Antibody Fv designs against a clostridial retron-type reverse transcriptase-like protein

Target sequence, possibly a single domain of the protein: MKYYSLIDKVYRIENLKKAYGAVKANNGAPGVDGQTVRAFGENLDDEIVKLHLELKTGTYRPSPVLRVEIPKPDGGKRLLGIPTVRDRVVQQALLNVLQPIFD

Starting Fv, numbered sequentially along each chain: VH: EVQLVQSGAELKKPGESLKISCKASGYTSDVLLIVWVRQMPGEGLEWMGSILPDEDYPRYSLSFEGRVTFSVDKSTTTAYLQWSSLKVSDSAIYYCARFQPKTPGYWSLDPWGQGTLVTVSS VL: DIVMTQSPSSLSASVGDRVTITCRASQSIRKELNWYQQKPGKAPKVLIYAADKLESGIPSRFSGSGSGSHFTLTISSLQPEDFATYYCQEDFKILRATFGQGTKVEIK

A model of the two together, with the target as the first chain:
């Protein structure tokens, strides 16, 4: 009997492509690598296979977030962390698998 | 240690079919993305296409789409390159190689098979 | 598909010479570029990955540099065993990657 693993569901090609669809719909600024949502999509099959294989082999590592300062109404600063598009796709792929379980 | 061992040299006539093999041996659980490369006599390396063994997910370069077929037998960890009808212009050395991650986002071809010489002549 | 253009197509050099080979990509591939060495009758082997990282077991006289669309391979002091053909190859489009045309290095 084969043991069941949630990571196998996360790195499925179909799930990673679905995850990109959600990231594309939300759009957003690029992270530290400068790769836009559009640029990721222009090379979608290659990018998805890279993520698939990195997740499957345990070699995937998230990049640092891009730190952005946004002014507060009171004159201070708020820090935002913008993940790379790659990392947002992985985060969404995880959500796709975990959301139904906790629903 | 992963090794890729290819089938032996072939001497064929135009119009014949051919299927050559690339078997992974050693620690076979790490065969991720198999790539086929053609090298015509005296010429450079030419990428033919790739296949994901676990997903049966072949992708061909435009020059080879419709001309060759990639397949995998997962039970023997063997990839195959196949022609339905050989031409004299298919005479070349054919390599298989594993495309593997080095660091996140960066890949290289390692290892390579020893190559299979295919000679097509009348 | 990405076009990889190497120069020169061939060169002759003496033992001890510094040799430089260039590779240009038709679009930015960041640092997603490999260098391979192929000796006659042998399969290629990887020398450099990620544009500038030396593969384990490769002599330190080999080095790579570049980013974007312009890359170089340098052999700081050419040895007799370095006569071979050298290829650049991008891993930006992993499913349909391409090679440069190759650069043949001949030892005088």
């Amino acid at each position: 009997m084969k043991y069941y693993s949630l990571i196998d569901k996360v790195y499925r090609i179909e799930n990673l492509k679905k995850a990109y669809g959600a990231v594309k719909a939300n759009n957003g600024a690029p992270g530290v690598d400068g790769q836009t949502v559009r640029a990721f999509g222009e090379n979608l099959d290659d990018e998805i296979v890279k993520l698939h294989l990195e997740l499957k082999t345990g070699t995937y590592r998230p990049s640092p977030v891009l730190r952005v300062e946004i002014p507060k109404p009171d004159g201070g600063k708020r820090l935002l962390g913008i993940p790379t598009v790659r990392d947002r796709v992985v985060q969404q792929a995880l959500l796709n698998v975990l959301q139904p379980i906790f629903d | 240690e992963v090794q890729l061992v290819q089938s032996g040299a072939e001497l064929k006539k135009p119009g014949e079919s051919l299927k050559i093999s690339c078997k992974a041996s050693g620690y076979t659980s790490d065969v991720l993305l198999i790539v086929w490369v053609r090298q015509m006599p005296g010429e450079g390396l030419e990428w033919m296409g790739s296949i994901l063994p676990d997903e049966d997910y072949p992708r061909y370069s435009l020059s080879f789409e419709g001309r060759v077929t990639f397949s995998v037998d997962k039970s023997t960890t063997t990839a195959y390159l196949q022609w339905s009808s050989l031409k004299v212009s298919d005479s070349a050395i054919y390599y298989c190689a594993r495309f593997q991650p080095k660091t996140p986002g960066y890949w290289s071809l390692d290892p390579w098979g020893q190559g299979t010489l295919v000679t097509v002549s009348s | 598909d990405i076009v990889m253009t190497q120069s020169p197509s061939s060169l002759s050099a003496s033992v001890g010479d510094r040799v430089t080979i260039t590779c240009r990509a038709s679009q930015s591939i960041r640092k997603e570029l490999n260098w391979y060495q192929q000796k006659p009758g042998k399969a290629p082997k990887v020398l450099i990955y990620a544009a500038d990282k030396l593969e384990s077991g490769i002599p330190s006289r080999f080095s790579g540099s570049g980013s974007g669309s312009h890359f170089t391979l340098t052999i700081s002091s050419l040895q007799p065993e370095d006569f071979a053909t050298y290829y650049c190859q991008e891993d930006f489009k992993i499913l349909r990657a391409t090679f440069g045309q190759g650069t043949k290095v001949e030892i005088k």

All structures and binding effects here are computed and would need confirming by experiment.

Relative to the starting design, heavy-chain P104→N was predicted to bind about the same. The CDR-H3 proline had rested against target R61, whereas asparagine only grazed R61 and E54, suggesting that this packing was dispensable.

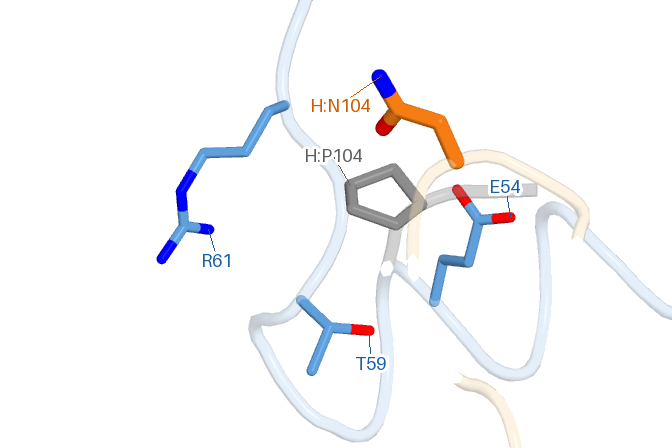
Heavy-chain P104→N near target E54, T59 and R61, with the old side chain gray, the new one orange and target residues blue. These views use one predicted model apiece and draw its polar contacts as dashes; the description keeps to bonds found in a majority of the models.

Heavy-chain D54→Y in CDR-H2 was predicted to preserve affinity. The neutral tyrosine gave up a salt bridge with target K56, but heavy-chain Y57 gained packing on target V49, perhaps compensating. The starting design remained the current lead.

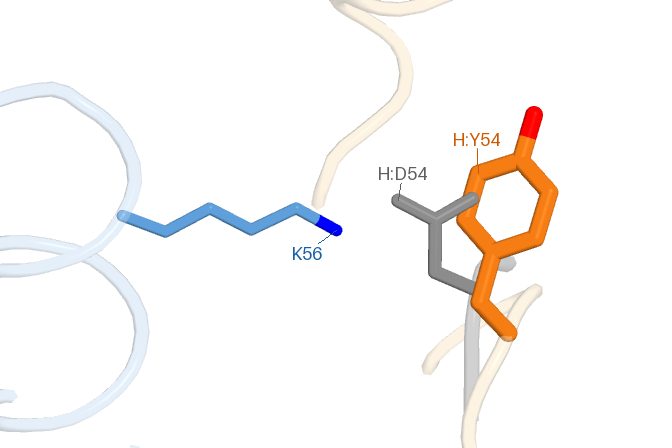
Heavy-chain D54→Y beside target K56.

Placed together in the current lead, heavy-chain L52→F, P101→K and G105→K shifted predicted binding very unfavorably. No reliable pose emerged, so the cause was unclear. L52 had packed against target V49 and L53, P101 had skimmed T57 and T59, and the G105 backbone had hydrogen-bonded to target E54.

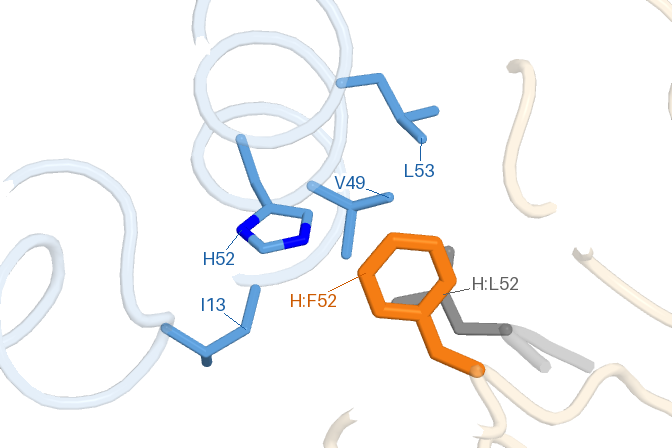
Heavy-chain L52→F among target I13, V49, H52 and L53.

The variant with heavy-chain L52→V, Y57→I and G105→P performed far worse than the current lead in prediction. It could not be placed with confidence either. Valine shortens the side chain facing target V49 and L53, isoleucine removes a ring near target D45, and proline restricts the backbone that bonded to target E54. Any of these could have mattered.

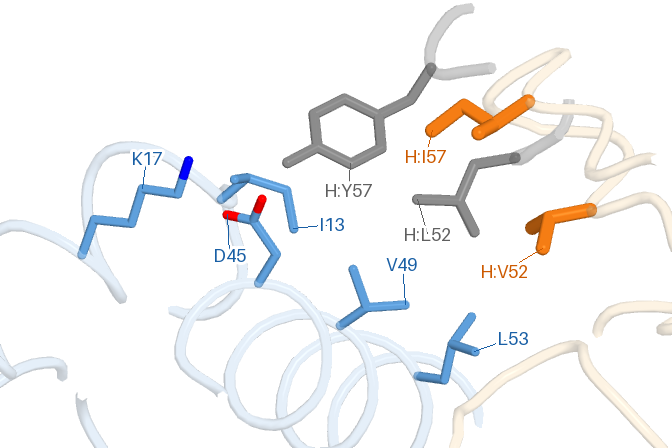
Heavy-chain L52→V and Y57→I near target I13, K17, D45, V49 and L53.

The binder bearing heavy-chain L52→Y was predicted to underperform the current lead. Tyrosine hydrogen-bonded to target H52 and packed on H52 and L53, but no longer on V49. Heavy-chain R59 lost its salt bridge with target D45, and light-chain F92 and L95 lost contacts with target K50 and D45, respectively. Accommodating the tyrosine may have displaced the Fv.

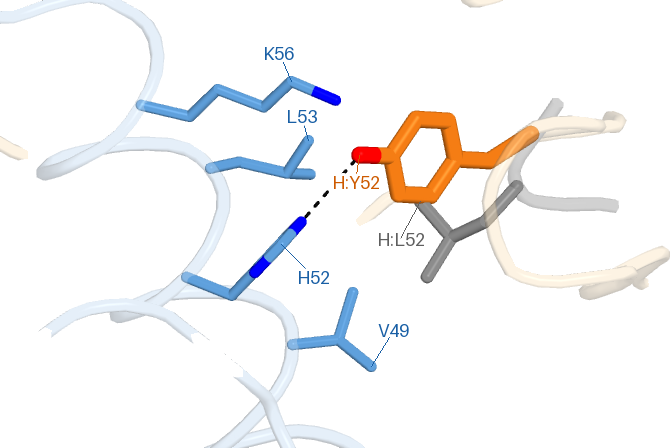
Heavy-chain L52→Y among target V49, H52, L53 and K56.

After light-chain I94→L in CDR-L3, the modelled interface was plausibly as stable as before. Leucine kept both the backbone hydrogen bond to target D46 and the packing on K50, as suits a similar aliphatic side chain. Extra packing by heavy-chain L52 and Y57 brought no evident benefit, and the mutation was not kept.

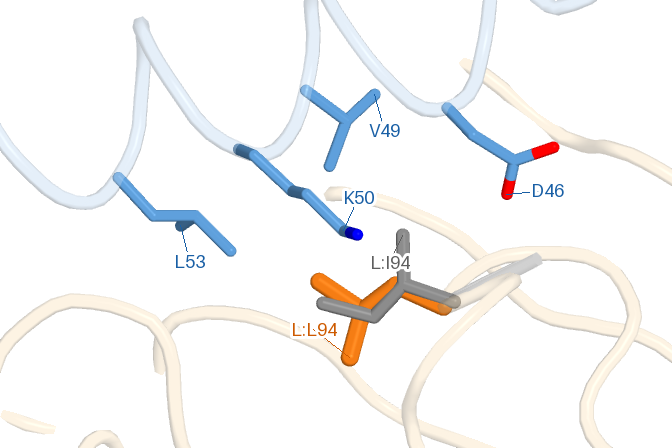
Light-chain I94→L near target D46, V49, K50 and L53.

Relative to the current lead, heavy-chain Y57→F, P101→M and P104→N together were expected to bind about the same. F57 settled against target D45 and V49, and M101 against E54 and T59, while N104 again made only glancing contact. Lost backbone hydrogen bonds, from heavy-chain G105 to target E54 and light-chain F92 to target N43, may have offset the new packing.

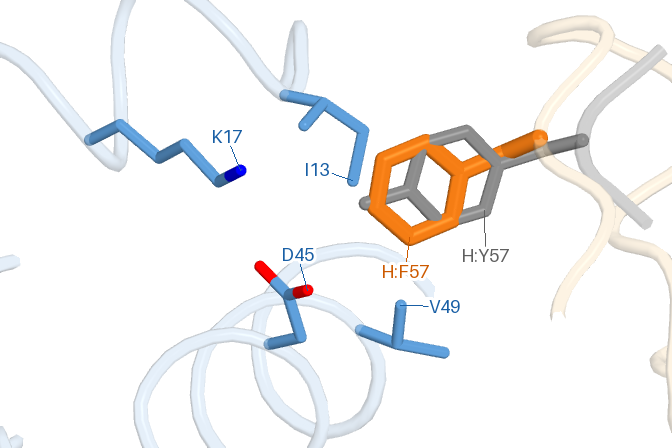
Heavy-chain Y57→F near target I13, K17, D45 and V49.

Heavy-chain L52→M and R59→L with light-chain R96→G were predicted to reduce affinity. M52 packed on target I13 and V49 but left L53, L59 traded the salt bridge with target D45 for packing on V49, and G96 gave up a faint contact with target D46. Light-chain F92 and L95 also lost contacts. Removing arginines near target acids may have hurt, though no mutation was isolated.

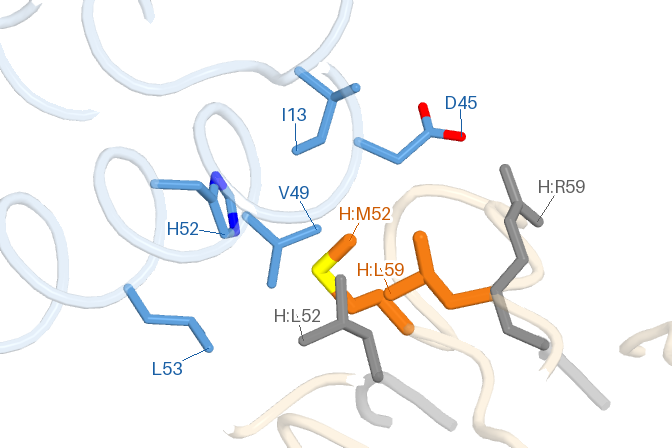
Heavy-chain L52→M and R59→L near target I13, D45, V49, H52 and L53.

Introducing heavy-chain P104→D with light-chain R30→L and R96→K moved predicted binding sharply for the worse. The complex had no dependable pose. The original residues had packed on target R61 and brushed Q35 and D46, respectively, modest contacts that did not explain so large a drop.

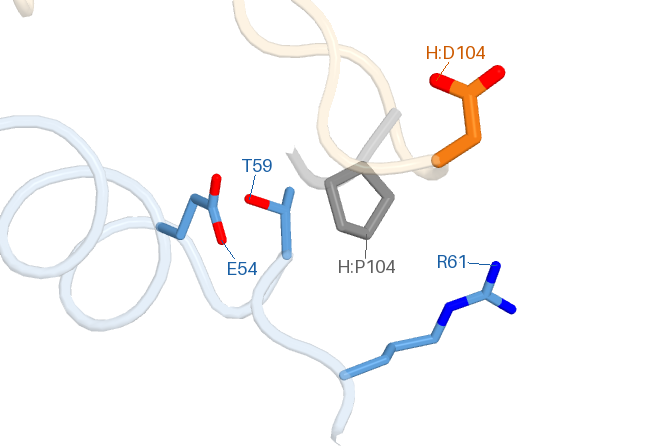
Heavy-chain P104→D, overlaid on the earlier design's pose, near target E54, T59 and R61.

The variant combining heavy-chain E55→V with light-chain F92→I and L95→D fell far below the current lead in predicted binding. Its placement was uncertain. E55 had lain against target H52, and the F92 backbone had bonded to target N43 and K50. L95 had packed on target D45, D46 and V49, where an aspartate would plausibly be repelled, although it was not tested alone.

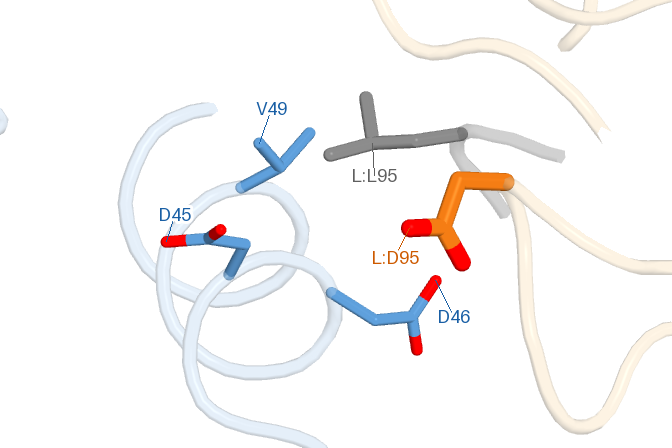
Light-chain L95→D near target D45, D46 and V49.

The binder bearing heavy-chain V31→L in CDR-H1 outperformed the current lead in prediction and replaced it. Neither side chain steadily touched the target. However, heavy-chain D30 gained a salt bridge with target K56, heavy-chain D54 a hydrogen bond to target H52, and heavy-chain L52 packing on target I13. The larger residue probably acted indirectly, by repositioning the surrounding loops.

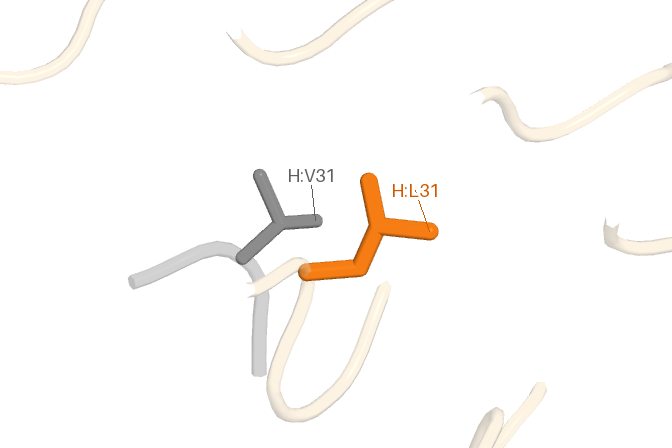
Heavy-chain V31→L, with no target residue close enough to draw.

With heavy-chain E55→D and light-chain D91→Y and I94→Q, the modelled interface was plausibly much less stable. No trustworthy pose was obtained. E55 had packed on target I13 in the current lead, while D91 and I94 had both engaged target K50. Removing an acid and an aliphatic group around that lysine was one possible cause.

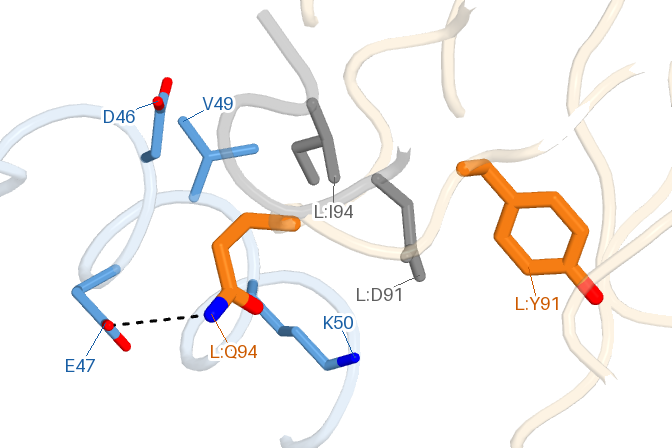
Light-chain I94→Q and D91→Y near target D46, E47, V49 and K50.

Relative to the current lead, heavy-chain T28→G, L52→F and T103→A together were predicted to bind better, and all were carried forward. F52 kept the packing on target V49, H52 and L53 but left I13. G28 stayed off the target, and A103 just reached target E54. Target K50 lost its hydrogen bond to light-chain F92 but gained one to the heavy-chain G105 backbone and a salt bridge with light-chain D91. Heavy-chain W107 added a hydrogen bond to target E54. No mutation could take sole credit, but the earlier setback involving F52 now appeared to reflect its companion mutations or context.

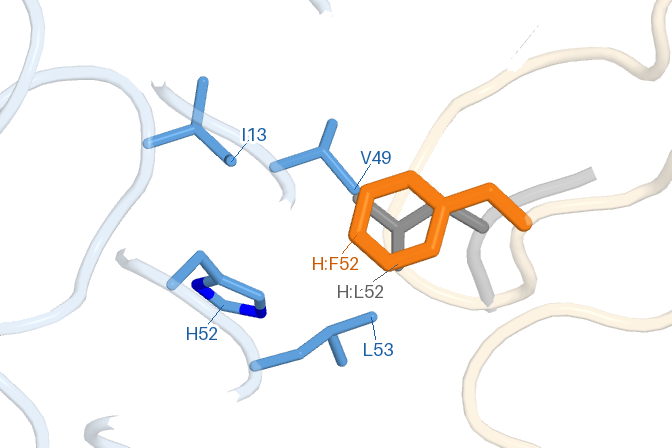
Heavy-chain L52→F beside target I13, V49, H52 and L53.

Heavy-chain D54→S and G105→E with light-chain K93→H were predicted to reduce affinity greatly. S54 lost the bonds to target H52 and K56. E105 kept the backbone bond to target E54 and packed on R86, but lost the bond to K50 and brought its charge near target D33. H93 still hydrogen-bonded to target N43, while light-chain D91 lost its salt bridge with K50. Repulsion and a looser hold on K50 were plausible causes.

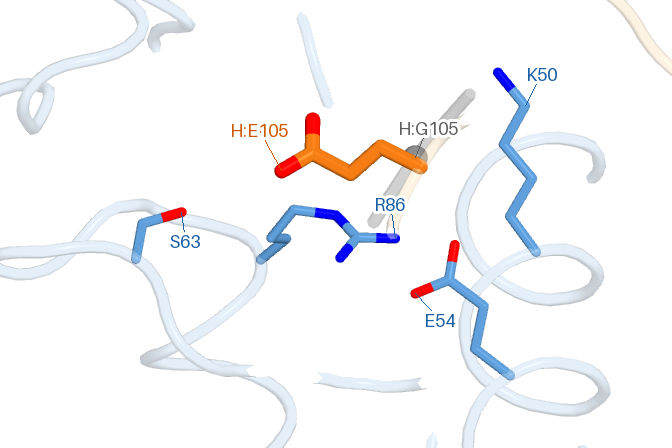
Heavy-chain G105→E near target K50, E54, S63 and R86.

Placed in the current lead, heavy-chain S29→A left predicted binding about where it was. Neither residue made lasting target contact from this CDR-H1 position. Heavy-chain E55 regained packing on target I13, but the mutation was not retained.

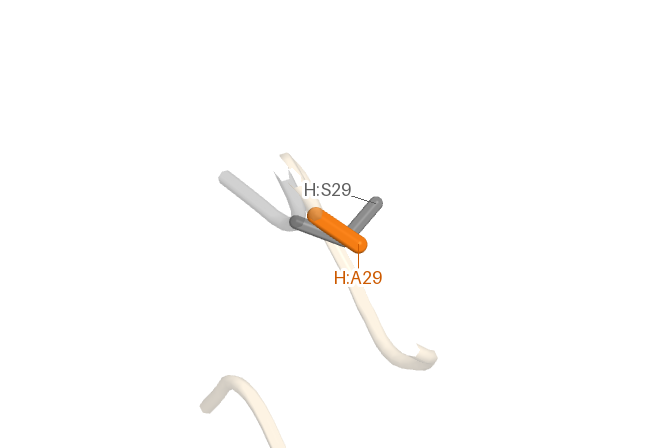
Heavy-chain S29→A, with no target residue close enough to draw.

The best design carried heavy-chain T28→G, V31→L, L52→F and T103→A. It had a confidently modelled interface and was predicted to bind far better than the start.

Final sequence: VH: EVQLVQSGAELKKPGESLKISCKASGYGSDLLLIVWVRQMPGEGLEWMGSIFPDEDYPRYSLSFEGRVTFSVDKSTTTAYLQWSSLKVSDSAIYYCARFQPKAPGYWSLDPWGQGTLVTVSS VL: DIVMTQSPSSLSASVGDRVTITCRASQSIRKELNWYQQKPGKAPKVLIYAADKLESGIPSRFSGSGSGSHFTLTISSLQPEDFATYYCQEDFKILRATFGQGTKVEIK

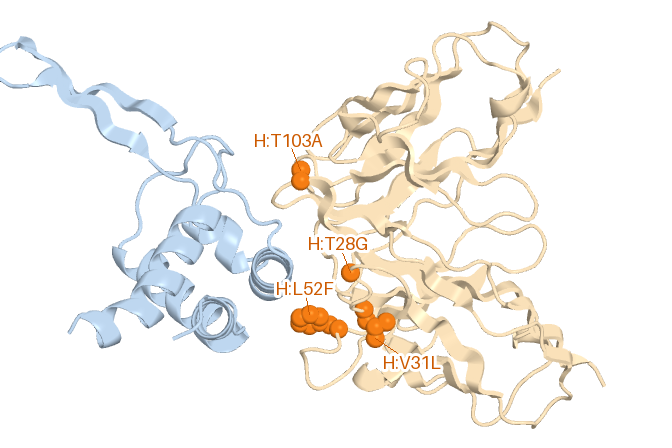
The final complex, with the target pale blue, the binder pale orange and side chains differing from the start as orange spheres.

The predictions favored an interface centered on the target helix spanning D45 to K56. Its V49, H52 and L53 suited a hydrophobic residue at heavy-chain 52, phenylalanine in the best design, whereas tyrosine fared worse than leucine. Target K50 and E54 were held by tryptophan at heavy-chain 107 and the glycine backbone at 105, with K50 also paired to acids at light-chain 32 and 91. Aliphatic residues at light-chain 94 and 95 supplied packing and backbone bonds to target D46. Aspartate at heavy-chain 54 complemented target H52 and K56, though it was replaceable in the starting design, as was proline at 104. Leucine at heavy-chain 31 helped without steady contact.

The predictions argued against replacing heavy-chain G105, putting an acid at light-chain 95, or removing light-chain D91, although each was tested only alongside other mutations. Overall they favored preserving the polar bonds around target K50 and E54 over simply adding packing.